# Minibinder interface with a Vibrio type III secretion protein

A tyrosine stands out on one helix of the target, a type III secretion protein from Vibrio, with aliphatic side chains to one side and a glutamate to the other. The starting minibinder meets this site with its helices and lays its N-terminal loop along a target strand.

Target sequence: MIERLIAMGYLDTDSASDDSQWQGQCASRRLRWLQSEHYVTIGMQIEPPQNRLWSTQASLVLAVCEEGWDCSLENRDDEWVLWRCYPNKLDDEALISSIKMQLALSRYLEQELLKPVPASKPRIWRSKL

Starting binder: QFIPKLSFSEADGLFSEKEKEDFREYRESRIAYYREKIRQGEDTPETRAFLKLVQRYFAVLSQ

Modelled complex:
Amino acid sequence: MIERLIAMGYLDTDSASDDSQWQGQCASRRLRWLQSEHYVTIGMQIEPPQNRLWSTQASLVLAVCEEGWDCSLENRDDEWVLWRCYPNKLDDEALISSIKMQLALSRYLEQELLKPVPASKPRIWRSKL
Amino acid sequence: QFIPKLSFSEADGLFSEKEKEDFREYRESRIAYYREKIRQGEDTPETRAFLKLVQRYFAVLSQ
Repeated sequence: MIERLIAMGYLDTDSASDDSQWQGQCASRRLRWLQSEHYVTIGMQIEPPQNRLWSTQASLVLAVCEEGWDCSLENRDDEWVLWRCYPNKLDDEALISSIKMQLALSRYLEQELLKPVPASKPRIWRSKL
Repeated sequence: QFIPKLSFSEADGLFSEKEKEDFREYRESRIAYYREKIRQGEDTPETRAFLKLVQRYFAVLSQ
């Protein structure tokens, strides 16, 4: 699967990574992956805003939106990663569509979820963004 | 460490009634915002995905 993303020009791999670190970029988003016999799990790095409600709000998005049902959110050493698991046998159209959705969800959680509304500010989102 | 997905009852208990009202107002404002971006020519698959996400995200809290 990862080889197909490289061949289609969607994934640029790090040439400087050691063999134990499967990392690269897709559409300027830092990503990493874990390959297994039947699945590949792709993690997209996000930089969330500094807001105490963010992780709770992100959890709700992932629980209630079909786009997030196959996703998991990890925080390790202040590094946030949005993971999604993919079967190895996805065709190219399904793979690209699914990757684009994971990218959109990553950007939504990072940049849009707590974004204040111009014109009239929401009372509870007096954001530092 | 993985962040657990919340059940509706767990999420409902985390927010005051004031905060839930503000979420509903925020949802309506964000829907209008993305619809306006689409009308102004920013009609992209990403913007449409954001509109869908915000429409569904607060629907659970609006009940």

All structures and outcomes here are computed predictions, and none comes from an experiment. Each variant is built on and compared with the parent, meaning the best design up to that point.

## Helices 2 and 3

D22N/Y34E weakens the modelled interaction. In the parent's helix 2, D22 rests against target I124, and Y34 forms a hydrogen bond with target E112. The variant has no reliably predicted placement, so its contacts are unknown. A glutamate at position 34 could repel E112, but the effects of the two edits cannot be separated.

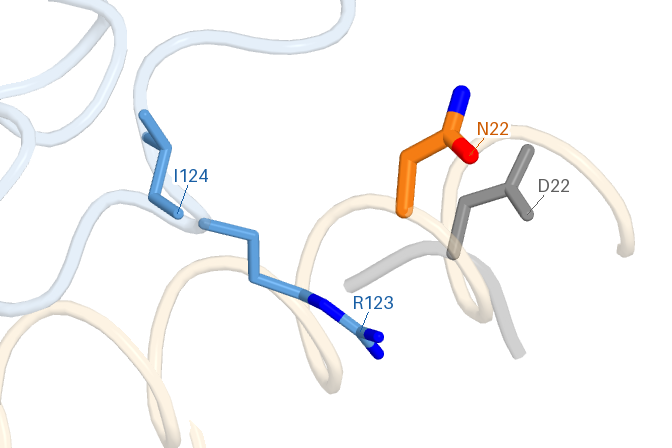
D22N beside target R123 and I124, with the old side chain in gray, the new one in orange and target residues in blue. Only one of the repeated predictions is pictured each time, with dashes for its possible hydrogen bonds; some don't hold up in repeat predictions, and the text doesn't count them.

With V60A, the modelled interaction also gets weaker. Binder V60, near the end of helix 3, lies against target V64, and the alanine variant cannot be placed with confidence. The shorter side chain probably gives up hydrophobic contact that this parent depends on.

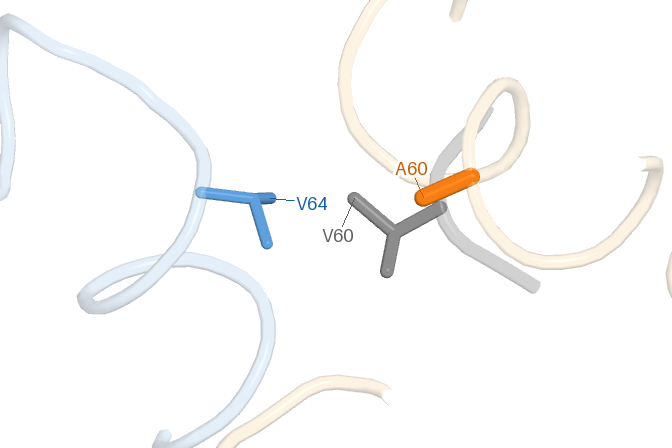
V60A next to target V64.

F50Y/V60W leaves the modelled interaction about the same, and the parent stays. Like the phenylalanine, Y50 touches target A104, Y108 and E112, but it trades contact with target R107 for a hydrogen bond to the A104 backbone. W60, for all its bulk, only grazes target L60 and V64. Elsewhere, binder R56 gains contact with V64, while binder K5 and Y26 lose some hydrogen bonds to the target backbone. The gains and losses may cancel.

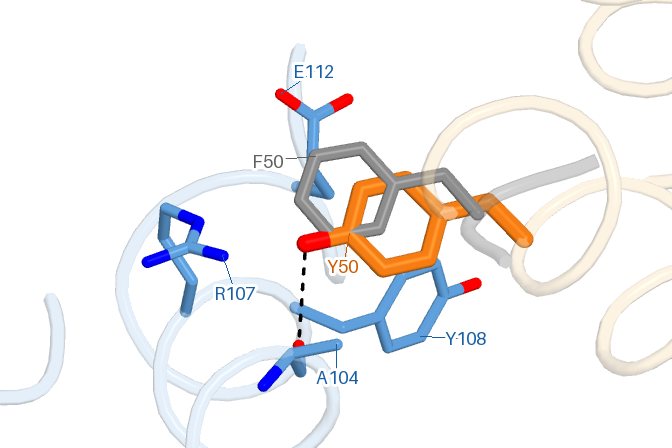
F50Y among target A104, R107, Y108 and E112.

## The N-terminal loop and the aromatic side chains

Q1I/Y34R gives a weaker modelled interaction, with no dependable structure for the complex. The parent's Q1 bonds to target N75 backbone to backbone, which isoleucine could in principle also do. Suspicion therefore falls on the loss of Y34 and its hydrogen bond to target E112, even though arginine has a suitable charge. Neither edit is tested alone.

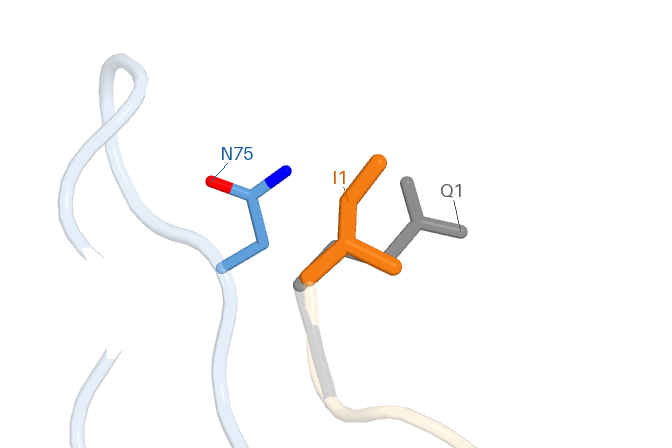
Q1I beside target N75.

The modelled interaction weakens with R56M/Y57V. In the parent's helix 3, R56 lies against target C65, while Y57 covers target L60 and V61 and forms a hydrogen bond with target Q57. The variant's placement is uncertain. It removes a positive charge near the target's acidic loop and puts a short, β-branched residue in a helix, and either change could be responsible.

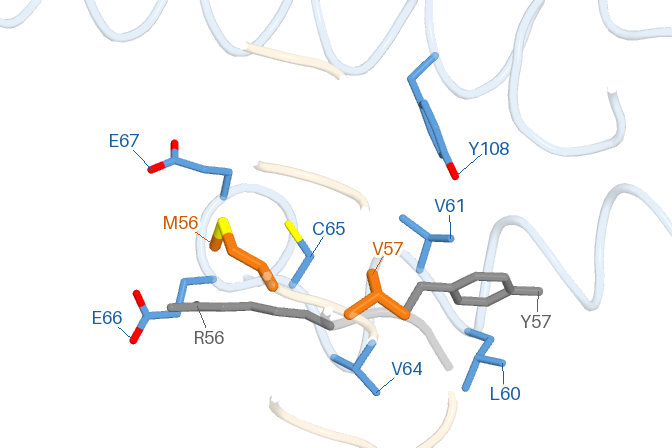
R56M/Y57V with target L60, V61, V64, C65, E66, E67 and Y108.

K5W/F50R likewise makes the modelled interaction weaker and yields no trustworthy arrangement of the chains. From the parent's N-terminal loop, K5 bonds to the backbone of target G68, W69 and C71, a pattern that suits lysine's amino group and that tryptophan is unlikely to reproduce. F50R meanwhile replaces a well-packed ring with a positive charge near target R107. Both edits may contribute.

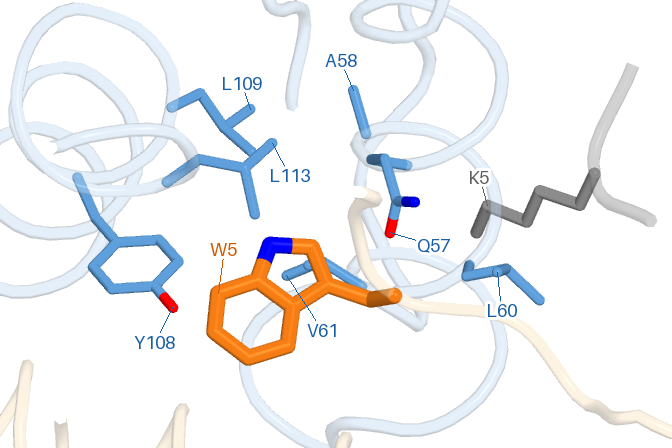
K5W, with the variant laid onto the parent's pose, shown with target residues including Q57, L60, V61 and Y108.

F50E alone is enough to weaken the modelled interaction. The parent's ring sits against target A104, R107, Y108 and E112, whereas the glutamate's contacts cannot be assigned with confidence. Since tyrosine is tolerated here and both variants with a charged replacement lose ground, the position appears to favor an uncharged aromatic ring.

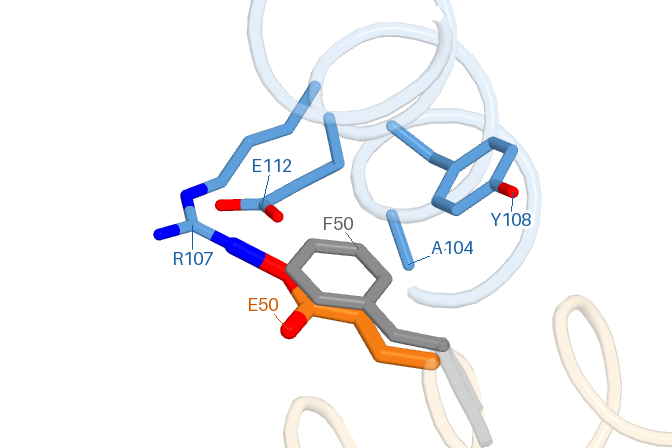
F50E facing target A104, R107, Y108 and E112.

## The start of helix 3 and the surrounding rim

A49F makes the modelled interaction much stronger, and this variant becomes the parent. The alanine in helix 3 scarcely reaches target M101 and A104. Phenylalanine settles against both, as well as target L105 and E67, apparently filling a largely hydrophobic space that a methyl group leaves open. Farther away, binder E19 gains a salt bridge with target R52, and binder F23 and Y26 reach target L53 and L114, respectively. The improvement comes even though binder K52 loses its contacts with target E66 and E67, and F50 no longer touches target R107.

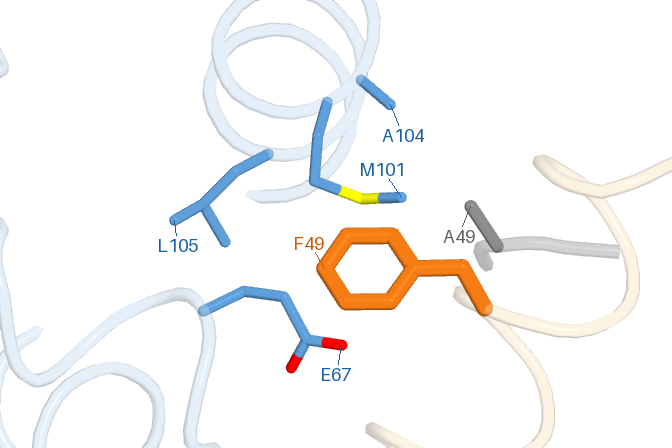
A49F among target E67, M101, A104 and L105.

With F15M/E46N, the modelled interaction gets much weaker. Binder E46 lies against target A104 and R107 and forms a salt bridge with the arginine, whereas the shorter, neutral asparagine hardly meets either. In the loop before helix 2, F15 contacts target T56, and methionine shifts to target L53. The lost charge pair is a plausible cause, although removing the ring may matter too.

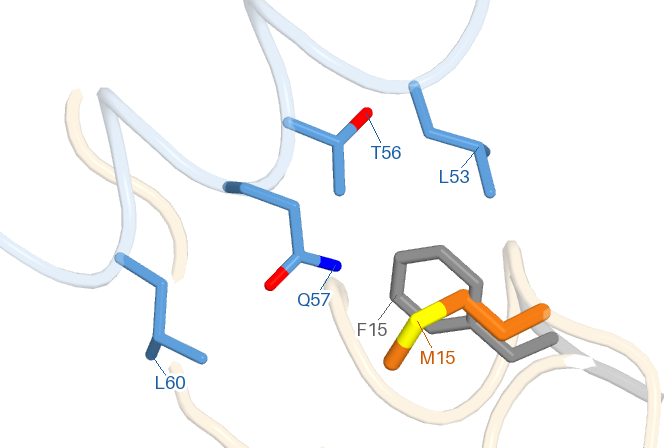
F15M near target L53, T56, Q57 and L60.

## Helix 2 and the target's C-terminal stretch

R30P sharply weakens the modelled interaction. The parent's R30 forms a salt bridge with target E112 and leans on target K115, and the variant has no reliable docked structure. Proline removes the charge and lacks the backbone NH needed for helical hydrogen bonding, so it may distort helix 2 as well.

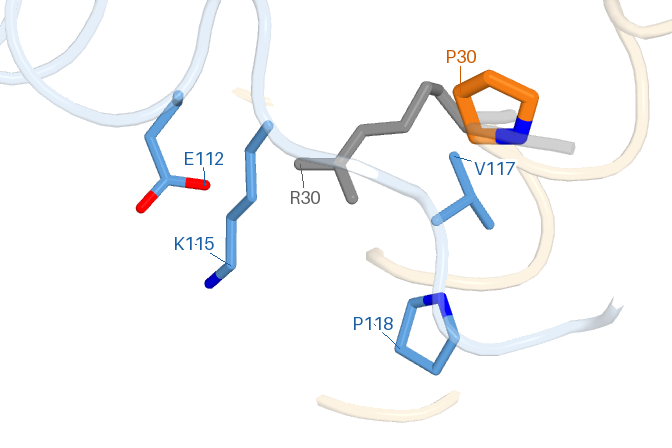
R30P with target E112, K115, V117 and P118.

S29K/E46W results in a weaker modelled interaction. K29 touches target V117, just as the serine does. W46 keeps contact with target A104 and R107 and adds target L103, but cannot form the salt bridge. Binder F50 also slips off A104, and binder L53 off target V61. Both variants that neutralize position 46 fare worse, which suggests that its charge is useful, though each carries a second edit.

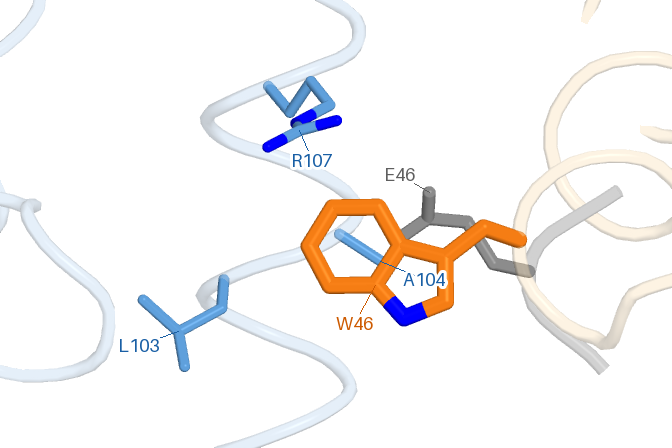
E46W against target L103, A104 and R107.

The modelled interaction also gets weaker with S29F. The ring retains serine's contact with target V117 and adds target W125. Nearby, binder Y33 gains a hydrogen bond to target K115, while Y26 loses touch with target L114. These contacts do not clearly explain the decline, and the A49F design remains the parent.

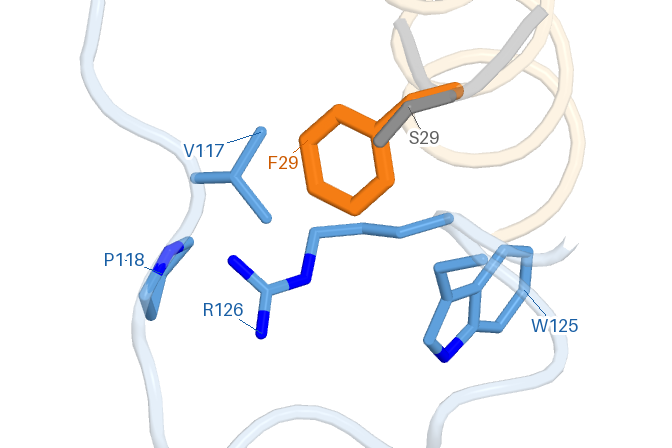
S29F beside target V117, P118, W125 and R126.

## The surface around target L60 and Y108

V54S/Y57L strengthens the modelled interaction greatly, and both edits join A49F in the parent. Binder V54 only brushes target Y108, the site's prominent tyrosine, whereas serine forms a hydrogen bond with it. L57 keeps the packing against target L60 and V61 but gives up Y57's contacts with target Q57 and L113. Helix 2 changes too: R27 gains a hydrogen bond to Y108, while Y26 and S29 leave target V117.

The smaller side chains may let the helices settle more favorably around Y108. Leucine also reaches farther and suits a helix better than the valine tried earlier at position 57. Still, no variant isolates either edit, so the gain belongs to the pair.

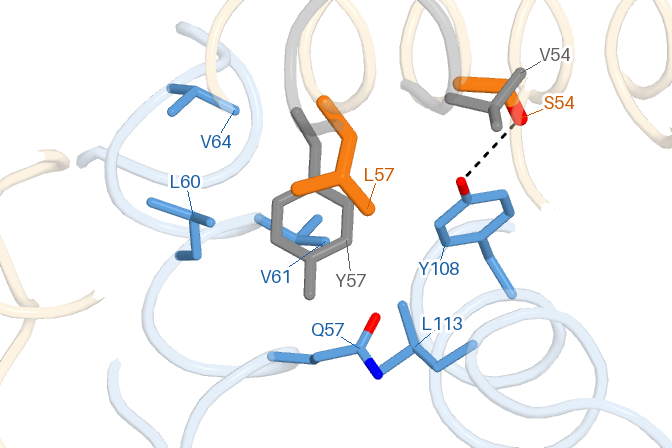
V54S/Y57L with target Q57, L60, V61, V64, Y108 and L113.

F8V has no appreciable effect on the modelled interaction and is not kept. In helix 1, F8 only skims target L60, and valine is similarly marginal against target L60 and V64. Binder K5 loses contact with target L62 at no evident cost. Position 8 seems to contribute little with either side chain.

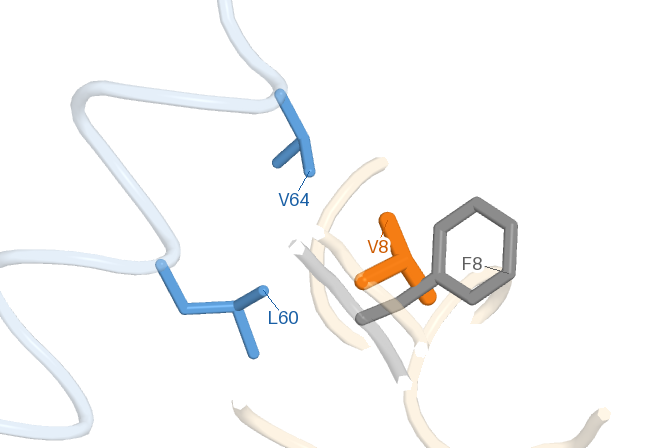
F8V near target L60 and V64.

On this parent, V60A leaves the modelled interaction essentially unchanged, and the valine is retained. Binder V60 now touches target L60 and V64, while alanine keeps only L60. The same edit weakens the starting design's predicted binding, so the edits carried forward since then may make the interface less dependent on this end of helix 3.

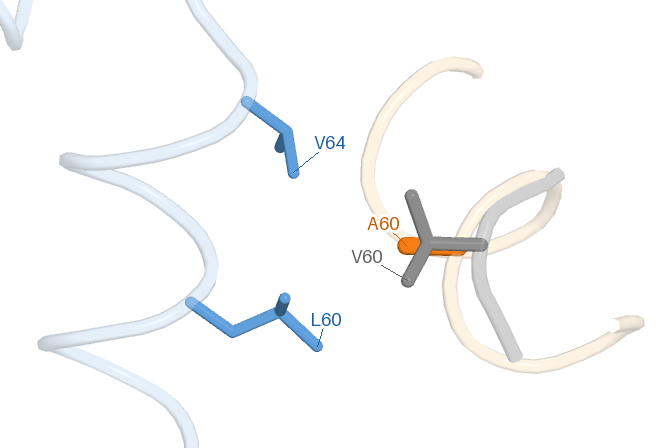
V60A beside target L60 and V64.

D12L gives a stronger modelled interaction and is carried forward. The aspartate in helix 1 has no consistent contact with the target, whereas leucine rests on target L60. Binder F15 and F23 also come into contact with L60, and binder A11 reaches target S59. In the N-terminal loop, P4 loses its backbone hydrogen bond to S59, and K5 loses its contacts with target L62 and G68. Replacing a charge with a nonpolar side chain probably builds enough of a hydrophobic cluster around L60 to outweigh those losses.

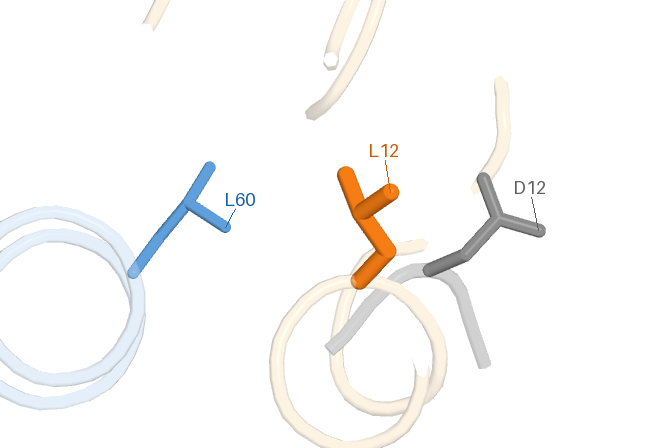
D12L next to target L60.

## The whole interface

The best design overall is D12L/A49F/V54S/Y57L. Its modelled interaction is much stronger than that of the starting binder, and its interface is predicted with confidence.

Final binder: QFIPKLSFSEALGLFSEKEKEDFREYRESRIAYYREKIRQGEDTPETRFFLKLSQRLFAVLSQ

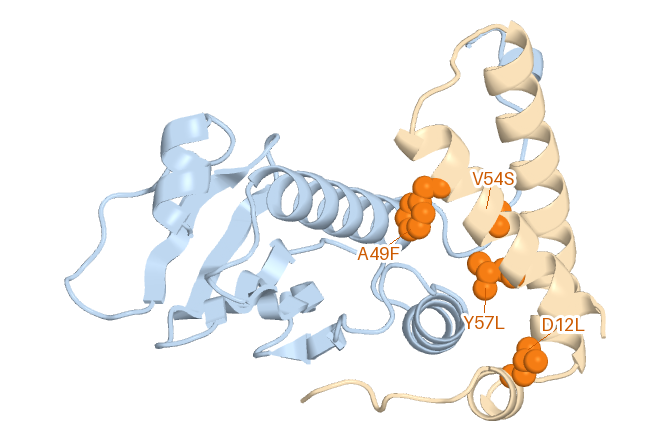
The final complex, with the target in pale blue, the binder in pale orange and the side chains that differ from the start as orange spheres.

The predictions favor a binder that covers two hydrophobic areas of this target. Around target A104, L105 and Y108, that means aromatic rings at binder positions 49 and 50. Around target L60 and V61, it means leucine at binder position 12, alongside F15 and F23, and leucine at 57 paired with a serine at 54 that can bond to Y108.

Polar contacts border these areas. The favored design keeps binder E46 opposite target R107, binder R30 and Y34 opposite target E112, and an N-terminal loop that pairs with the target strand while K5 bonds to nearby backbone. Support for most of these is indirect, coming from the models and from paired edits.

The predictions argue against a charge at binder position 50, proline at 30 and phenylalanine at 29, and more tentatively against replacing Y34 or E46. Position 8 accepts a smaller hydrophobic side chain, while alanine at 60 is tolerated only in the design whose modelled interface is already stronger elsewhere.